User: The target is a phosphoribosyltransferase domain-containing protein from Candidatus Nomurabacteria.

Target sequence: MNDLNSIGQKVNQFVIEHQAELADFDLVIGVSRGGLIPAALIAAKLDKPLIAAYIDRQNKVYLDKPEWIKDKKVLLVDDICRTGLTLSLIKKLAEEASPSLLKTFTLFCLSKSSFKTDYTTIIETDIKLPWD

Starting nanobody, numbered sequentially: QVKLEESGGGLVQAGRSLRLSCAASEHISSIGAMGWFRQAPGKERESVAVIAVSSDFTSYADSVKGRFTISRDNAKKTLYLQMNSLKPEDTAVYYCAADDIRRDLWTSWGQGTQVTVSS

Co-folded model of the target and the binder:
Amino acid sequence: MNDLNSIGQKVNQFVIEHQAELADFDLVIGVSRGGLIPAALIAAKLDKPLIAAYIDRQNKVYLDKPEWIKDKKVLLVDDICRTGLTLSLIKKLAEEASPSLLKTFTLFCLSKSSFKTDYTTIIETDIKLPWD
Amino acid sequence: QVKLEESGGGLVQAGRSLRLSCAASEHISSIGAMGWFRQAPGKERESVAVIAVSSDFTSYADSVKGRFTISRDNAKKTLYLQMNSLKPEDTAVYYCAADDIRRDLWTSWGQGTQVTVSS
Repeated sequence: MNDLNSIGQKVNQFVIEHQAELADFDLVIGVSRGGLIPAALIAAKLDKPLIAAYIDRQNKVYLDKPEWIKDKKVLLVDDICRTGLTLSLIKKLAEEASPSLLKTFTLFCLSKSSFKTDYTTIIETDIKLPWD
Repeated sequence: QVKLEESGGGLVQAGRSLRLSCAASEHISSIGAMGWFRQAPGKERESVAVIAVSSDFTSYADSVKGRFTISRDNAKKTLYLQMNSLKPEDTAVYYCAADDIRRDLWTSWGQGTQVTVSS
């Protein structure tokens, strides 16, 4: 069951398991909209700023405050990685803003995804999230 | 849901070239990414080439790098795959697909076009 309680517990466990690593990040980027949920939980637990990445109706990607990224250690957060193209595009856009480090997190990643998420749970078949 | 139709497949001798086309029912500028996939008999479908329509991002399978080129013509609503230096192992049904970047999911697929490369 992937209800909001289980997702909150999963994020809490992630933060606990990686506390020292995560404290080193300066900025969290959440992929709107579903990625903002785990991103906000992570950012709140670490007391770090949060900005958004957006995807418009023409599938064009944007960053909220790309000037905040320069020379920062950045965690890019989405809910689920299926094909990996969304994270590939947003990661490329964030890298163009010259962070000192960029790592990626998803709650889940399909094993067939072309994108290698740095922190994730690999799943074999697609799942339904509560905000779907 | 965008409708996709492949064309340009056929029988071709090894070492020759072939160009596949994929006609889309909608303006491809509203499609996040498009790609070519292939499936040989008894094998799983594999990614061949991907292009993000709104950026310069392209990606190729290692087996086709340097030989295949993905491109698009937005005005014609058409995706292309230029296949040079064809090998018998390129023999497969080739599929055009469209990805919805918002869902991170290949949401639309063509019915496929057969490419057969003879030695």

All structures and binding effects here are computed, not measured.

The first candidate makes binder mutations F57L and D104S. F57 grazes target L85, L89 and K92, while D104 hydrogen-bonds to the target backbone from R82 through T86. Tighter, looser or the same?

Advisor: Far looser, by prediction, with no reliable pose. Serine probably cannot replace a carboxylate that gathers several backbone hydrogen bonds, though F57L may contribute.

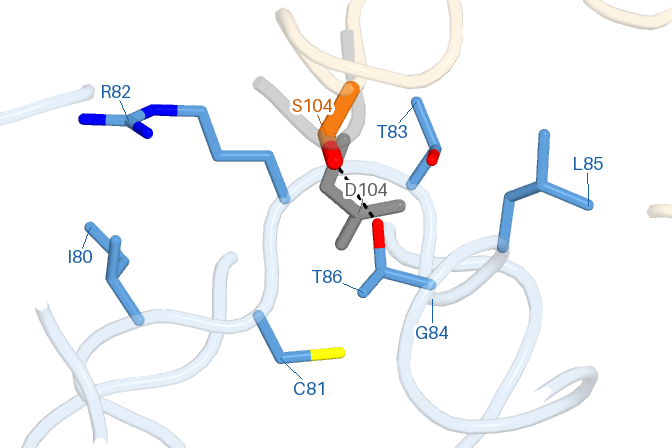
D104S beside target R82 through T86, with the old side chain gray, the new one orange and target residues blue. These views use one predicted model apiece and draw its polar contacts as dashes; only those that persist from model to model count as bonds in the text.

User: What would you expect from S54R with R103T? Binder S54 brushes target N59 and K60, and R103 makes a backbone hydrogen bond to target R82.

Advisor: Expect much weaker binding. No convincing complex emerges, so crowding by the new arginine is only a guess.

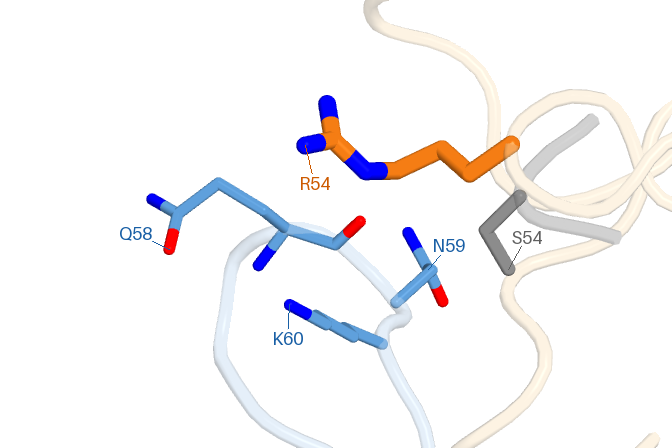
S54R near target Q58, N59 and K60.

User: Keep or cut I31F with L105Y? Binder I31 lightly touches target N59, and L105 skims target R82 and T83.

Advisor: Cut; predicted binding worsens sharply, and the placement is uncertain. One or both aromatic rings may be too bulky for the interface's edge.

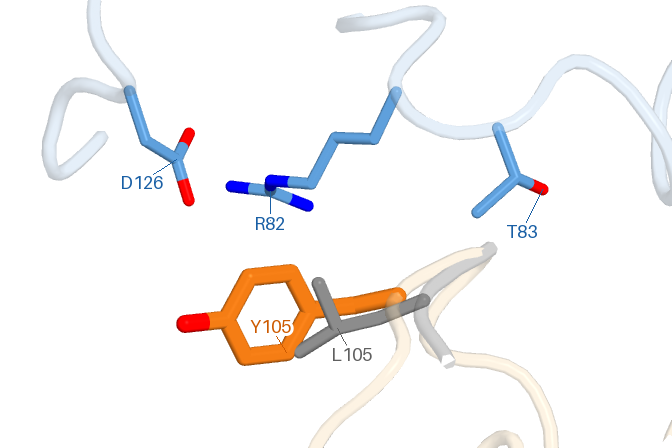
L105Y near target R82, T83 and D126.

User: Would S29G with D104N help or hurt? Binder S29 just reaches target Q58, while D104 grips target R82 through T86.

Advisor: Hurt badly, the prediction says, leaving no dependable pose. Asparagine keeps aspartate's size but loses its charge, which this backbone may need. The glycine's effect cannot be separated out.

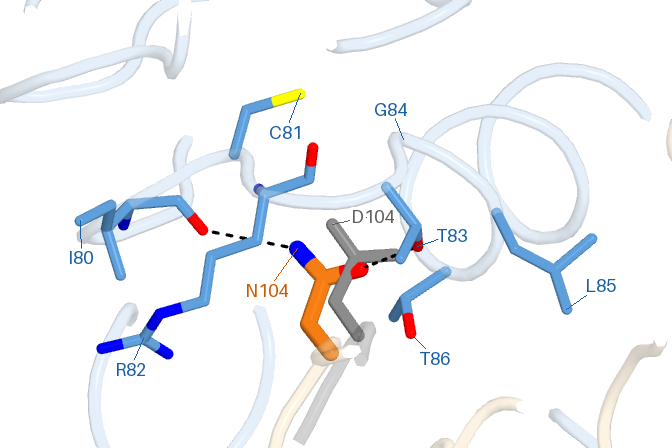
D104N beside target R82 through T86.

User: What is the verdict on F57A with D104S? Binder F57 again skirts target L85, L89 and K92, and D104 holds the target backbone.

Advisor: Far looser in the model, without a settled pose. Every candidate so far that removes this carboxylate fares poorly, which points to D104 without isolating it.

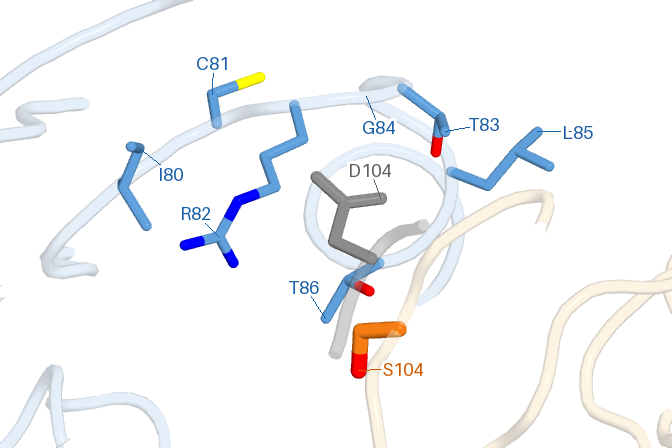
D104S laid onto the working design's pose, beside target R82 through T86.

User: What should I expect from S55T with R102A? Binder S55 grazes target L89. Binder R102 rests on target I55, makes a backbone hydrogen bond to N59 and sits near the similarly charged R57.

Advisor: Expect far weaker binding, with no trustworthy pose. Losing arginine's long chain against I55 may outweigh any relief from repulsion, though S55T could share the blame.

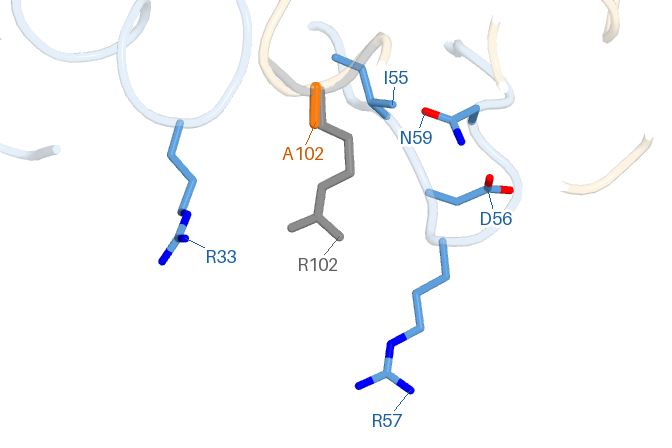
R102A near target I55, D56, R57 and N59.

User: Give me a call on I31G with F57Y. Binder I31 has slight contact with target N59, as F57 does with target L85, L89 and K92.

Advisor: Cut; modelled binding is much worse, and no clear pose appears. Glycine might loosen the binder's CDR1 loop, but either mutation could be responsible.

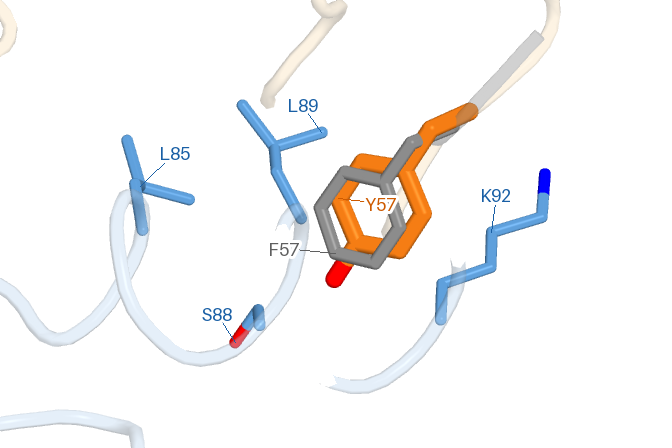
F57Y laid onto the working design's pose, near target L85, S88, L89 and K92.

User: Would D104E with W106N help or hurt? Binder D104 bonds along target R82 through T86, and W106 lies against target T83 and L85.

Advisor: Neither, really: predicted binding is about level, so the working design stays. The pose shifts, however. Binder E104 has a backbone hydrogen bond to target R82 but approaches the acidic D78 and D79, and binder N106 finds no steady partner. New contacts may compensate: binder F37 meets target L85 and S114, and binder E44 forms a salt bridge with target K116.

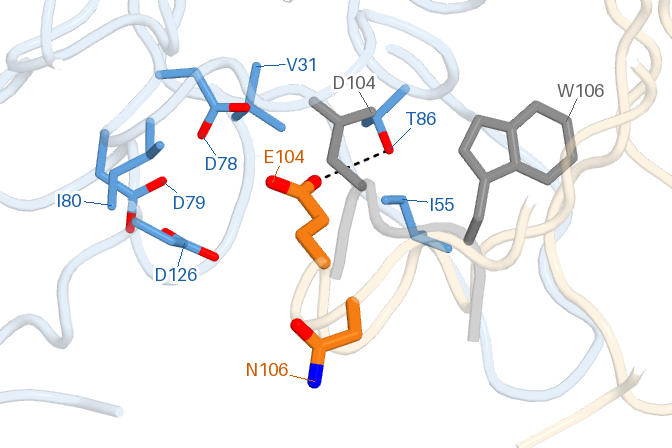
D104E and W106N, with target D78, D79, I80 and T86.

User: Tighter or looser with I101N? Binder I101 nestles among target I55, N59, T86 and L89, with backbone hydrogen bonds to N59 and T86.

Advisor: Much looser, as computed, with no credible pose. A polar amide probably suits the greasy surface of I55 and L89 poorly.

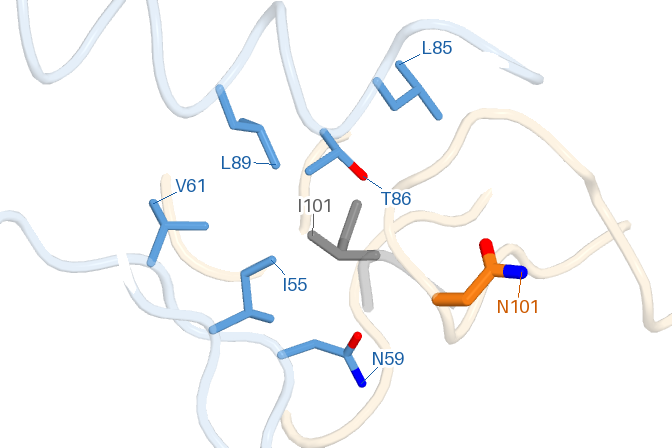
I101N laid onto the working design's pose, among target I55, N59, T86 and L89.

User: What would you expect from R103T alone? Binder R103 has that backbone hydrogen bond to target R82.

Advisor: Expect weaker binding and an uncertain pose. Threonine could in principle make the same bond, so its branched side chain may instead disturb the shape of the binder's CDR3 loop.

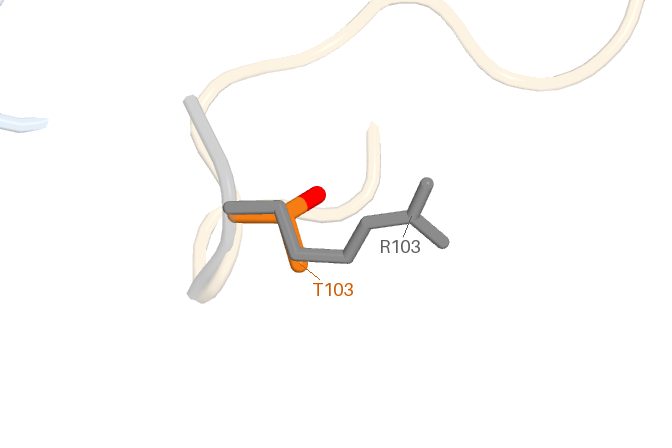
R103T, with no target residue close enough to draw.

User: Keep or cut D99N? Binder D99 hydrogen-bonds to target T83 and leans on L85.

Advisor: Keep; predicted binding improves greatly, making this the working design. N99 still touches target L85, and binder R102 gains a hydrogen bond to the target's D56 backbone. The bond to T83 disappears, as do binder I101's bond to target N59, its packing against T86, and binder D104's bond to the T86 side chain. These contacts hardly explain the gain; perhaps a neutral amide is easier to bury beside leucine than a charge.

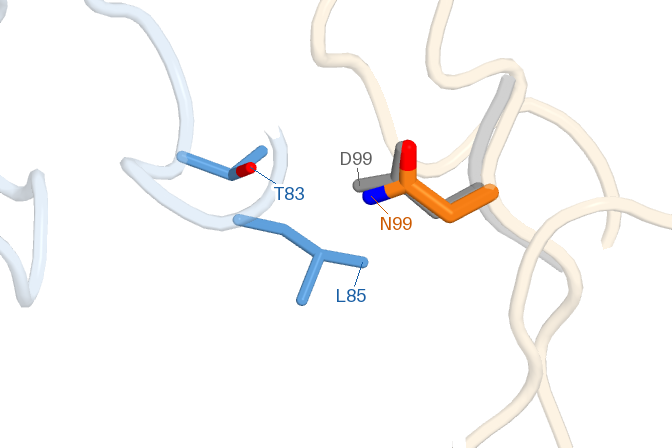
D99N beside target T83 and L85.

User: Does I101L help or hurt? Binder I101 now touches target I55, N59 and L89, with a backbone hydrogen bond to T86.

Advisor: Neither, by prediction, so isoleucine stays. Leucine trades target I55 for L85 and restores the backbone bond to N59. Binder N99 bonds to target T83, while binder S30 releases target N59. The exchanges seem to cancel.

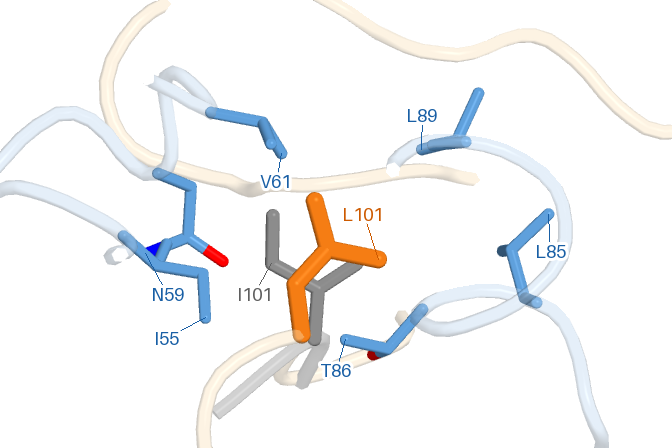
I101L among target I55, N59, L85 and L89.

User: Your verdict on S54A with S55T? Binder S54 hydrogen-bonds to the target's N59 backbone and touches K60; binder S55 grazes target L89.

Advisor: Looser, in the model. A54 retains the K60 contact but has no hydroxyl to bond with, and T55 adds no contact. Binder F57 also loses target S88, and binder R102 loses its D56 bond. The missing hydroxyl is a plausible but unisolated cause.

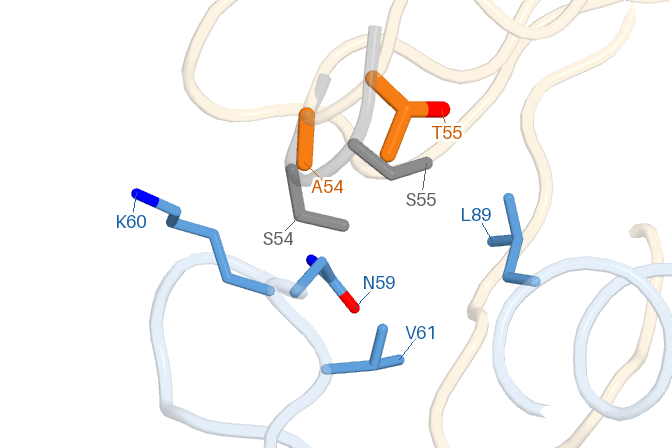
S54A and S55T near target N59, K60 and L89.

User: What would I101V do? Binder I101 still sits against target I55, N59 and L89 and bonds to T86.

Advisor: Expect weaker binding. Valine keeps those partners and adds T86 packing and a backbone bond to N59, while binder R102 loses its bond to target D56. The shorter side chain may fill the space less well, though the contacts do not show that.

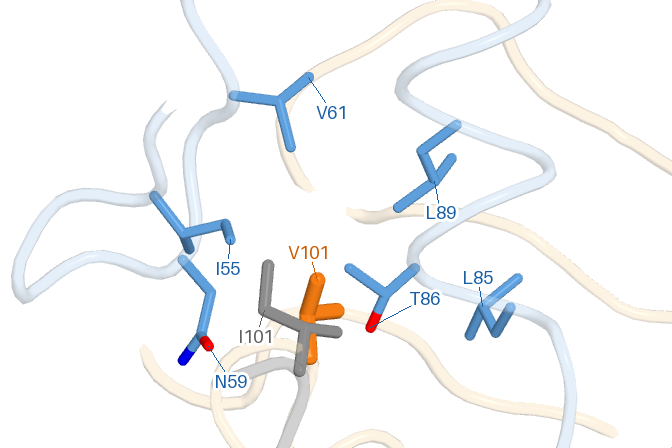
I101V among target I55, N59, T86 and L89.

User: Your call on A33V with F57Y? Binder A33 touches target L85, and F57 now lies across target L85, S88, L89 and K92.

Advisor: Keep; computed binding improves, and both join the working design. V33 meets target N59, and Y57 rests on target L89. Binder I31, N99 and I101 gain backbone hydrogen bonds to N59, while binder S30 loses its own and R102 releases target D56. Better seating around N59 may explain the gain. Tyrosine's earlier poor showing may therefore reflect I31G or the different background.

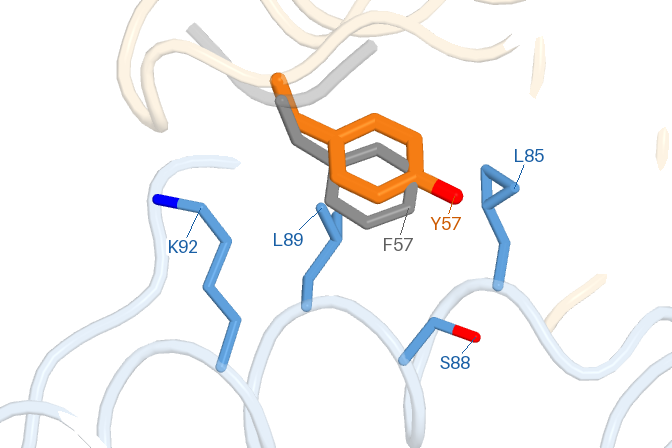
F57Y near target L85, S88, L89 and K92.

User: Would I101V with R102F help or hurt? Binder I101 contacts target I55, N59, L85, T86 and L89. Binder R102 lies against target I55 and hydrogen-bonds to its backbone.

Advisor: Hurt greatly, according to the prediction. V101 loses both leucines and its bond to N59, while F102 only brushes I55 and N59. Binder V33 and N99 also lose their holds on N59. Valine's short reach and phenylalanine's lack of a side-chain hydrogen-bond donor probably compound each other.

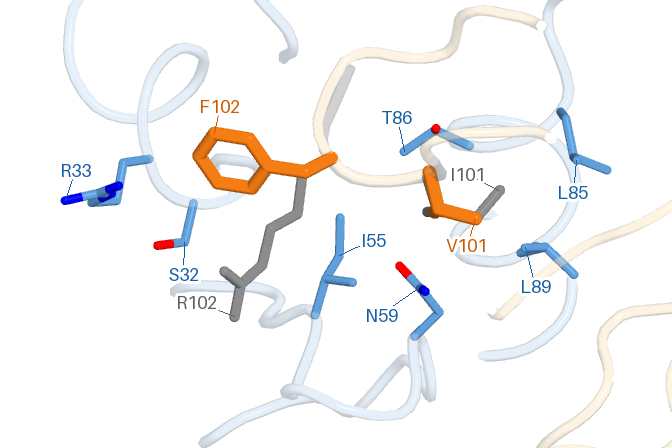
I101V and R102F near target I55, N59, L85 and L89.

User: Tighter, looser or the same with I28L? Binder I28 has no lasting target contact.

Advisor: Far looser, as modelled. L28 has none either, yet binder V33 loses target N59 and binder A52 loses target L89, although Y57 gains target K92. Direct contacts cannot explain this; isoleucine may support CDR1's shape.

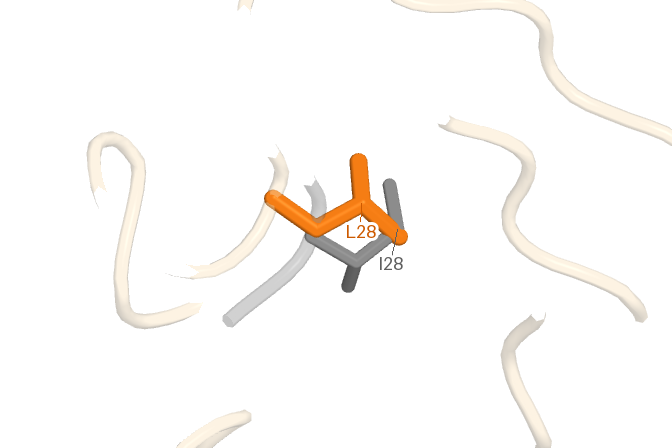
I28L, with no target residue near enough to show.

User: What would you expect from I101L with L105I? Binder I101 sits among target I55, N59, L85, T86 and L89, while L105 skims target R82 and T83.

Advisor: Expect stronger binding; both enter the working design. L101 keeps all those partners, and I105 settles against target R82. Binder Y57 gains target K92, and D104 regains its bond to the target's T86 side chain. Since I101L alone is neutral earlier, L105I may supply the gain, but the background differs.

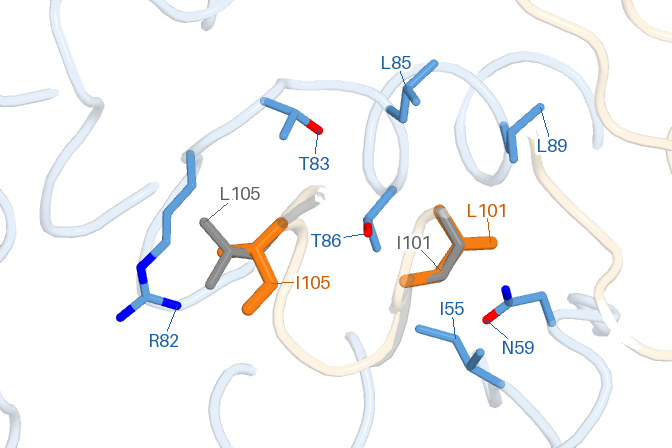
I101L and L105I with target I55, N59, R82, L85 and L89.

User: Which design comes out best, and what does this target want?

Advisor: The best carries A33V, F57Y, D99N, I101L and L105I. It has a confidently modelled interface and is predicted to bind far better than the start.

Final sequence: QVKLEESGGGLVQAGRSLRLSCAASEHISSIGVMGWFRQAPGKERESVAVIAVSSDYTSYADSVKGRFTISRDNAKKTLYLQMNSLKPEDTAVYYCAANDLRRDIWTSWGQGTQVTVSS

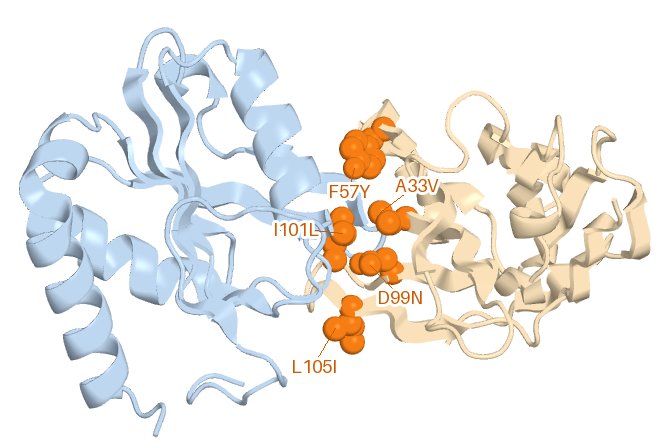
The final complex, target pale blue and binder pale orange, with side chains that differ from the start as orange spheres.

The predictions favor an interface led by CDR3. In this pose, binder D104 holds the target backbone from R82 through T86. Binder position 101 suits leucine or isoleucine against target I55, L85 and L89, and position 99 prefers neutral asparagine to aspartate. Binder R102 and R103 are worth retaining to engage target I55 and R82. Around them, binder V33, V50 and W106 cover target L85, binder A52 and Y57 cover target L89, and binder I105 meets target R82, while backbone hydrogen bonds secure target N59.

On the binder, the predictions argue against a shorter or polar residue at 101, threonine at 103 and even the conservative I28L. Less certainly, because those mutations come in pairs, they also discourage removing D104's charge, R102's side chain or S54's hydroxyl.